Mutating a minibinder against a transthyretin-like protein

The target is a transthyretin-like family protein from Strongyloidea: MQQMMTTLSTVLLVLSCSTLAQTLFTQSAGVKGTLMCGDRPLANTKVKLYDDDSGPDLDDLLAEGTTDSMGQFLLYGHTSEIMTIDPKLNIYHDCDDALTPCQRKVTFNIPKSFVSSGEQPKQFFNIGQVNMQIQFVSEERDCLHRA

The starting minibinder is: MKLSEVLKKLGADDEEYKKQLIEFAKAAQEKFGLSLEKVKEEAKEKKYPFFSLLQGFMLDGREIVLLFRADNKFYLYFADGEIEEVEV

Co-folded model of the target and the binder:
């Protein structure tokens, strides 16, 4: 009984410390916007919100989804990180690209001032209404994310 | 006004974001051949076939409809219909 109660107290203490540390370093970001291709909403278009660490790895996915029938999206997520996270939005789309097998990938930077402490963002960053017919200098090809 | 001061007032003062805004506004002007007259006509009909940057942000009590580049100058278009040049 005493050994089992002592073991249970140790497990509860470790769980409590882990939860507290995660709460202290929890950071969140939120982003919203509207995607268009000319006058047509880009519906059912894949969007992903990432924390871009200084590594080659993309394992810090914060949120993902698709645009609605009006081309609108709203994403938010959180992670535990000691350094201020560097949130980025990736958009994977086929605007003016119907015969090309891989999608166009556009990345938006989110201002670090829109990173909030805690699991819930205090404000959402609005990228505005974006016409994806624009060719962005930084855009890439992506063969893995067709929505 | 200066874009950096505008972004500071909007709580979006971030050098990487600012550089990307400039790049996107330039790309939109090139793609659509934007002139001040063209943007005014499109905005009057509430059609924005270009990039609607900073949409919905409040600057000194005025709502921004878009940040754009036309005739190689940067502008803010406000919901009250006024357009003001922004220095980059």

All structures and binding effects here are model predictions, and experiments might show something different.

What do Q20E and A28L do in the binder's second helix? Prediction: they are expected to hurt. Gln20 hydrogen-bonds to the backbone of the target's Thr107 and Asn109. Glutamate, which lacks the amide hydrogen-bond donor, keeps only the Asn109 bond. Leu28 meets target Ile134 as alanine did, while binder Pro49 and Ser52 lose their backbone bonds to the target's Gln129–Asn131 strand. The starting design remains the parent sequence.

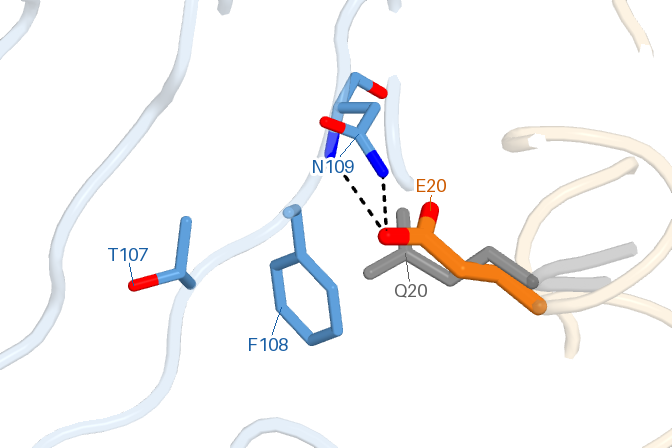
Q20E beside target Thr107, Phe108 and Asn109, with the old side chain gray, the new one orange and the target's residues blue. Here and below, any dashes link polar atoms that lie close in one sampled model; the text counts only contacts that most of the models share.

How does the binder take E23K, S52D and F57L? Prediction: this candidate is a far poorer predicted binder. Helix residue 23 leaves target Val137, and loop residue 52 trades its backbone bond with target Gln129 for contact with Gly128. In the first strand, leucine no longer reaches target Phe114 and Phe125 as the aromatic ring did. New contacts from binder Phe50 and Leu53 apparently cannot compensate.

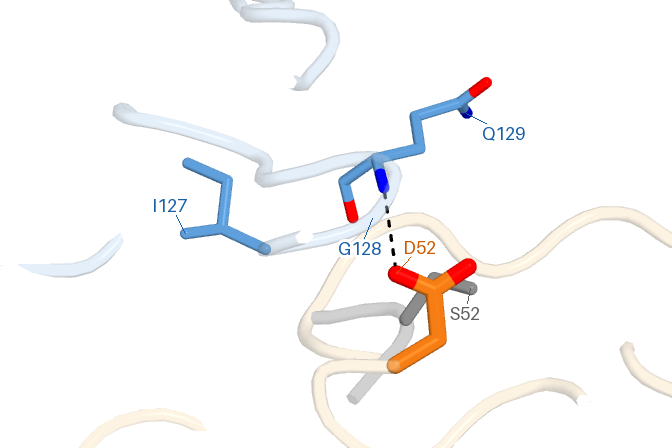
S52D with target Ile127, Gly128 and Gln129.

What about D14S with Y17E? Prediction: binding is expected to weaken greatly, and the complex cannot be placed reliably. In the parent, loop residue Asp14 touches target Pro111 and bonds to the Lys112 backbone, while helix residue Tyr17 lies against Pro111 and Phe125. A charged glutamate probably suits that nonpolar patch badly, though either mutation could be responsible.

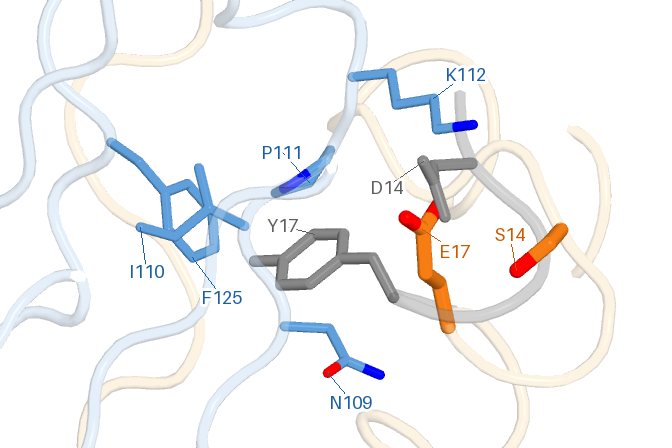
Y17E and D14S near target Pro111, Lys112 and Phe125.

Next, what comes of E23Y, F32Y and P49R? Prediction: the candidate is inferior by the score. In the second helix, Tyr23 still touches target Val137, and Tyr32 keeps Ile134 while adding hydrogen bonds to Asn131 and Gln133. Loop residue Arg49 retains proline's backbone bond to target Asn131. The contacts look mostly richer, so they do not explain the decline.

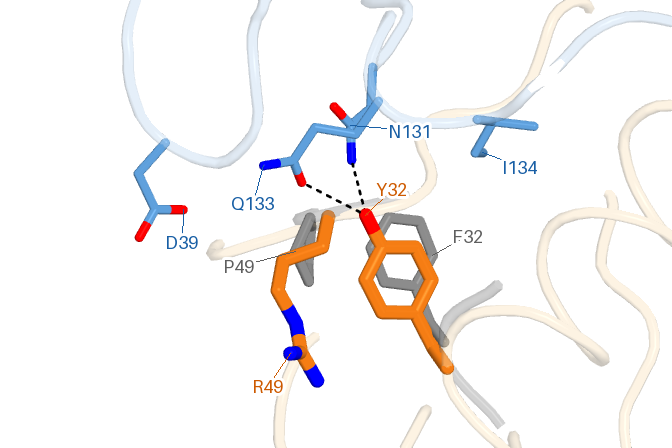
F32Y and P49R with target Asp39, Asn131, Gln133 and Ile134.

How do D14M, Q20M and A28V fare together? Prediction: they are expected to hurt badly, leaving no dependable binding position. Methionine cannot reproduce the side-chain hydrogen bonds that Asp14 and Gln20 make to the target's backbone, and valine adds bulk where Ala28 meets target Ile134. Losing those polar anchors is a plausible cause.

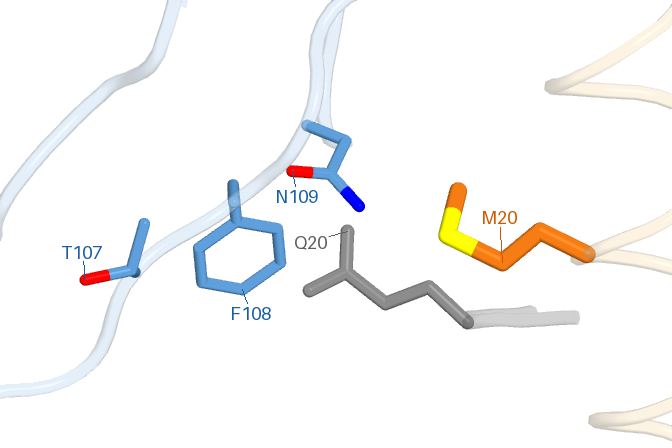
Q20M laid onto the parent's pose, beside target Thr107, Phe108 and Asn109.

What happens with K31R and F51W? Prediction: predicted binding is essentially unchanged. Helix residue Lys31 rests on target Gln133, which arginine only grazes. Loop residue Phe51 sits among target Phe108, Val130 and Ile134, whereas tryptophan meets Val130 and Phe136. This nonpolar patch seems to tolerate a larger ring, but the parent sequence stays.

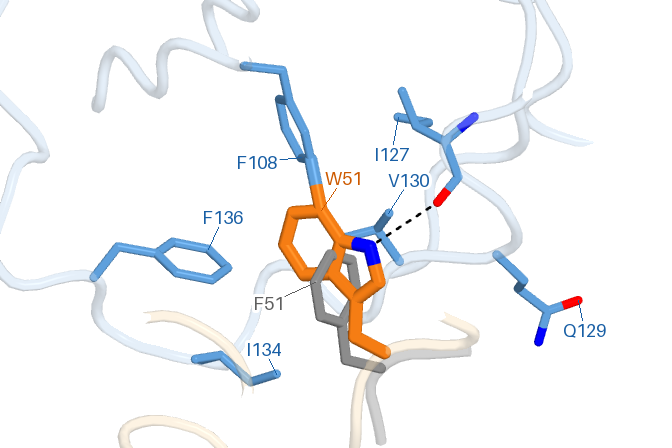
F51W among target Phe108, Val130, Ile134 and Phe136.

Where do Q20V, E23D and Y48L lead? Prediction: they are predicted to weaken binding. Val20 touches target Phe108 but cannot supply glutamine's hydrogen bonds. Asp23 keeps target Val137, and loop residue 48 loses its faint contact with target Gln129. The missing amide is a likely contributor, in line with the other replacements of Gln20.

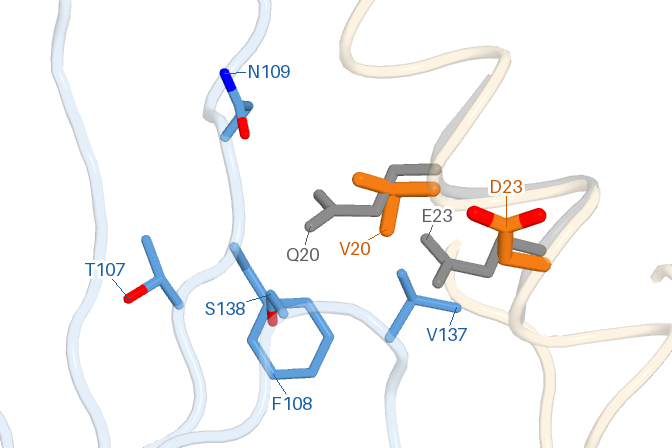
Q20V and E23D near target Thr107, Phe108, Asn109 and Val137.

What is the effect of A12L and S52H, both in binder loops? Prediction: the candidate is a better predicted binder. Ala12 touched only target Pro111, whereas leucine also reaches Phe114 and Phe125. His52 keeps serine's backbone bond and packing with target Gln129, and binder Gln55 gains contact with Gly128, though Ala28 slips off Ile134. Fuller coverage of the aromatic patch probably helps, but neither mutation is tested alone. Both enter the parent sequence.

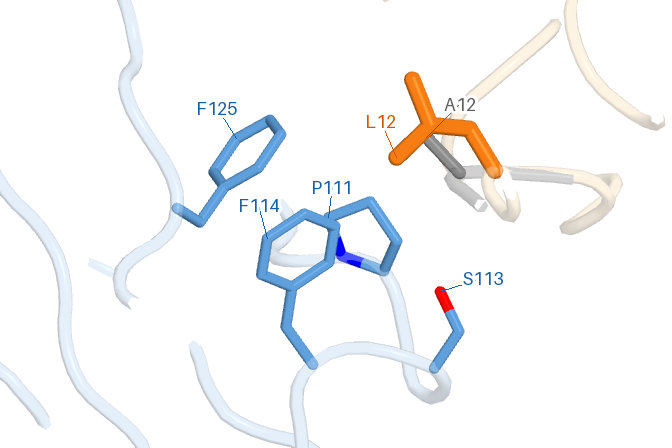
A12L with target Pro111, Ser113, Phe114 and Phe125.

How does this parent respond to F51Q and Y77F? Prediction: predicted binding is reduced. Phe51 here contacts target Phe108, Val130 and Phe136. Glutamine gives up Phe136 and makes no hydrogen bond to the target in return, and binder Gln55 loses its bond to Asn126. Position 77, in the third strand, has no lasting target contact in either form.

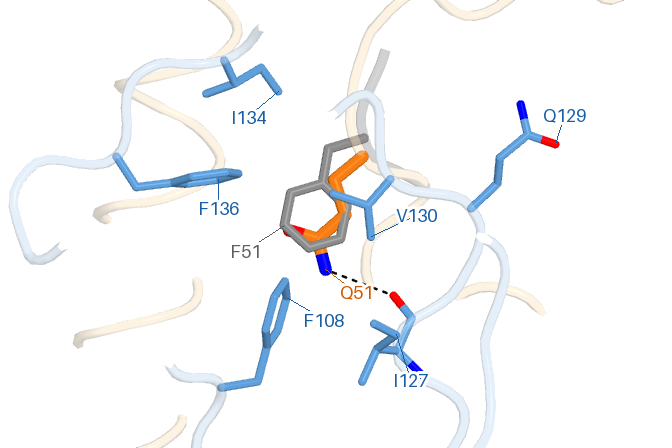
F51Q among target Phe108, Val130 and Phe136.

And F51Q with R69I? Prediction: the pair is expected to hurt. This time Gln51 merely brushes target Gln129, abandoning the ring's nonpolar contacts. Binder Leu12 loses Phe125, Lys31 loses Ile134, and Gln55 loses its Asn126 bond. Position 69, in the second strand, stays off the target, so any effect it has is presumably indirect.

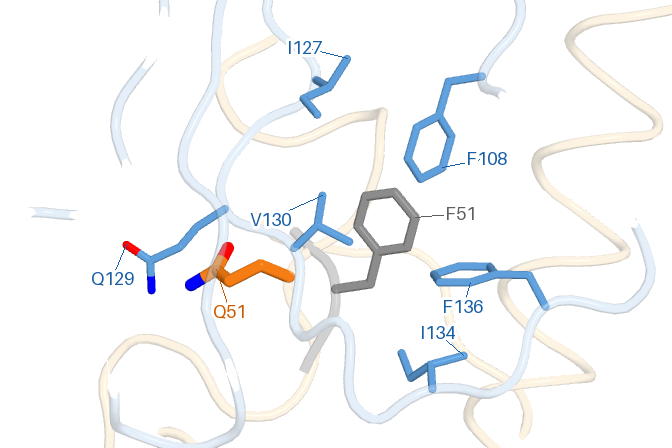
F51Q with target Phe108, Gln129, Val130 and Phe136.

What if F51Q comes with S35T and L66A? Prediction: this candidate is inferior by the score. Gln51 now lies against target Val130, Asn131 and Ile134 and bonds to the Asn131 backbone, a reasonable fit for an amide. Neither loop position 35 nor strand position 66 holds a target contact. Shrinking Leu66 might loosen the binder's own fold, but the contacts leave the cause open.

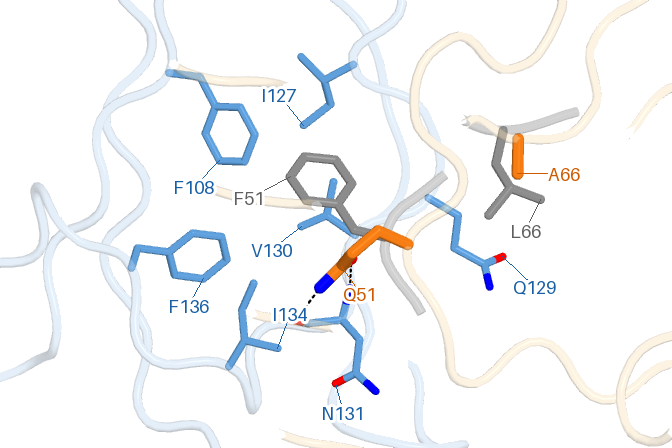
F51Q and L66A, with target Val130, Asn131 and Ile134.

What do Y17I, F24I and F51Q do together? Prediction: they are predicted to strengthen binding. In the second helix, Ile17 gives up target Phe125 and lies along Asn109, Ile110 and Pro111, while Ile24 keeps the ring's contacts with Phe108 and Phe136. Gln51 again touches target Val130, Asn131 and Ile134 and bonds to the Asn131 backbone. Binder Ala27 gains Ile134 and Tyr48 gains a backbone bond to Gln129, although Asp14 largely lets go and Gln20 loses its Thr107 bond.

Gln51 made the same contacts in the previous candidate, so they cannot explain the gain by themselves. The smaller isoleucines may let the helix and loop settle differently. All three mutations join the parent sequence.

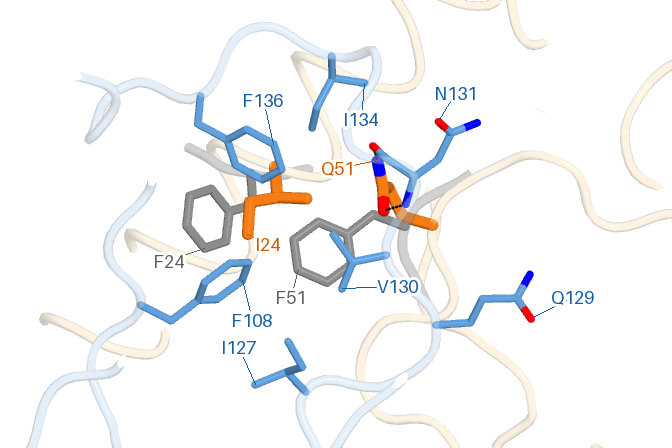
F51Q and F24I near target Phe108, Val130, Asn131, Ile134 and Phe136.

How about G11L with E23V? Prediction: predicted binding is sharply reduced, with no trustworthy placement on the target. Loop residue Gly11 bonds through its backbone to target Ser113, and helix residue Glu23 rests on target Val137. Glycine may permit a turn or close approach that leucine cannot, though the valine may contribute too.

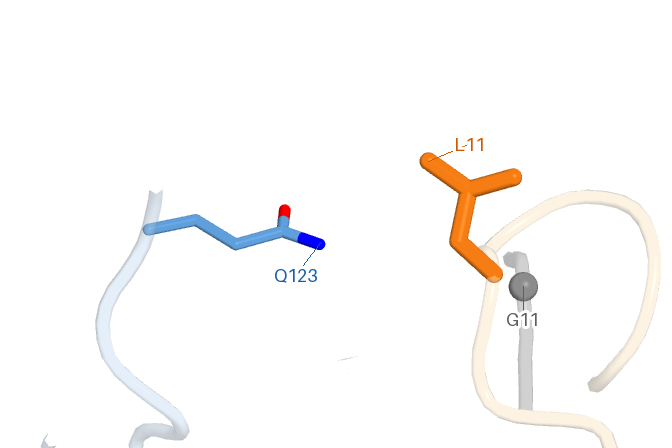
G11L laid onto the parent's pose, with target Gln123.

What follows from G11I and A27F? Prediction: the candidate is a much poorer predicted binder, and its position is uncertain. Branched isoleucine replaces the glycine at target Ser113, and a large ring replaces the helix methyl group touching target Ile134. Crowding at either spot could be the reason, and glycine's removal is shared with the previous candidate.

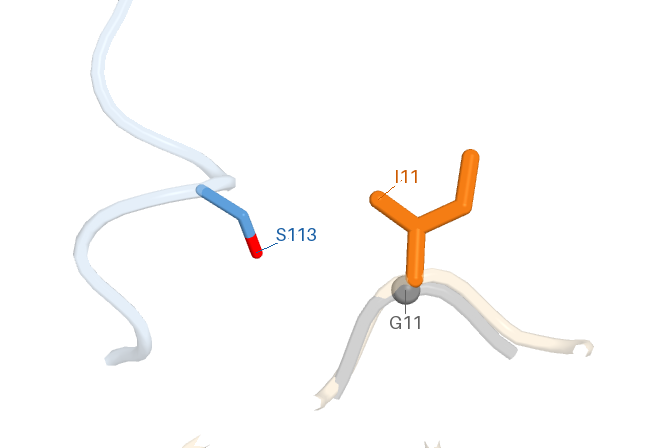
G11I laid onto the parent's pose, beside target Ser113.

How do E16Q, A28D and P49T play out? Prediction: they are expected to hurt considerably. In the second helix, Gln16 makes firmer contact with target Asn109, but Asp28 loses alanine's light touch on Ile134. Loop residue Thr49 lacks proline's backbone bond to target Asn131, and binder Ala27, Lys31 and Phe32 also lose contacts in this region. A charge near nonpolar Ile134, or a less rigid loop, could be the cause.

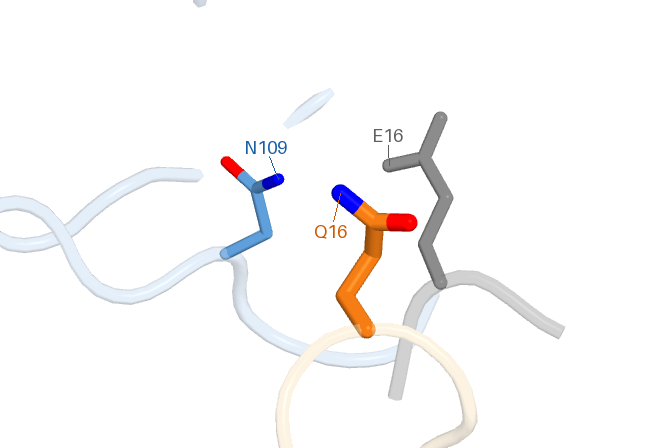
E16Q beside target Asn109.

What is the result of E23R and Q51Y? Prediction: the candidate is far inferior by the score. Arg23 still meets target Val137, but Tyr51 only skims the Gln129–Asn131 strand and lacks glutamine's hydrogen bond. Binder Leu12 loses Phe125, and Ala27 and Lys31 lose Ile134. Rings fitted position 51 in earlier parents, so the trouble may lie in the altered surroundings, the hydroxyl or the arginine.

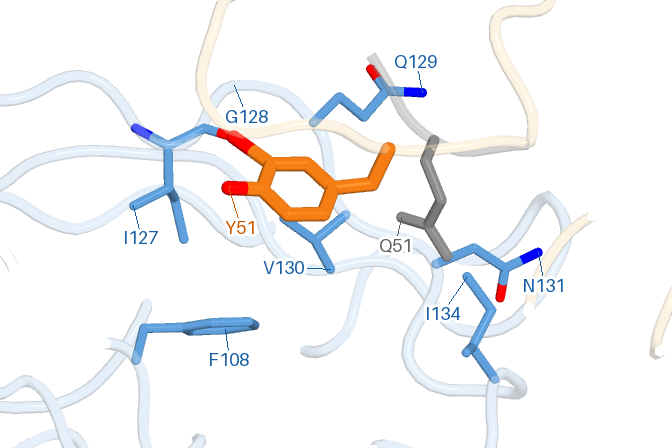
Q51Y near target Gln129, Val130, Asn131 and Ile134.

What do the loop mutations D14Y and F50K bring? Prediction: they are predicted to weaken binding greatly, and no reliable complex emerges. Asp14 only grazes target Pro111 and Lys112, and Phe50 only grazes target Gln129 and Asn131. Such faint contacts do not explain the loss, though these residues may support the binder's own loops.

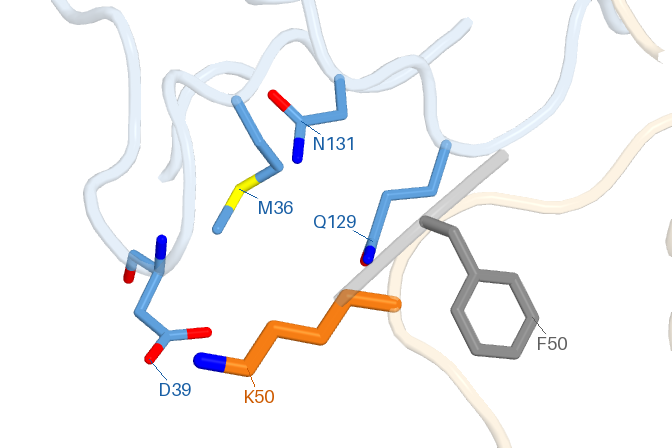
F50K laid onto the parent's pose, with target Met36, Asp39, Gln129 and Asn131.

The best design carries A12L, Y17I, F24I, F51Q and S52H. It is a far better predicted binder than the start, and its interface is modelled with confidence: MKLSEVLKKLGLDDEEIKKQLIEIAKAAQEKFGLSLEKVKEEAKEKKYPFQHLLQGFMLDGREIVLLFRADNKFYLYFADGEIEEVEV

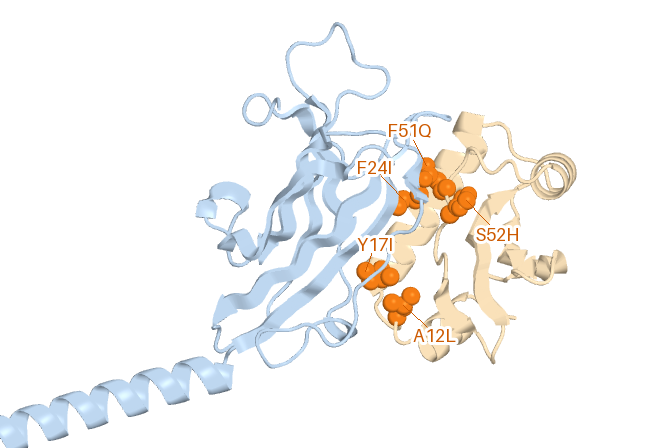
The whole final complex, with the target pale blue, the binder pale orange and the side chains that differ from the start as orange spheres.

For this target, the predictions favor nonpolar coverage in two areas. Binder Leu12, Ile17 and Phe57 cover the patch around target Pro111, Phe114 and Phe125. Binder Ile24 meets target Phe108 and Phe136, while Ala27, Lys31 and Phe32 gather around Ile134.

They also favor hydrogen bonds along the target's strands. An amide at binder position 20 reaches the Asn109 backbone, and binder Tyr48, Pro49, Gln51, His52 and Gln55 bond along Asn126–Asn131, largely through backbone atoms. Position 51 takes a ring or an amide depending on its surroundings, and glutamine improved on the parent only alongside Ile17 and Ile24.

The predictions lean toward keeping Gly11, Asp14, Gln20, Glu23, Ala28 and Pro49 in the binder, since every candidate replacing one fared worse, although always with other mutations present. They argue for avoiding bulk at positions 11 and 27, and acidic side chains at 17 and 28, where the binder faces nonpolar parts of the target.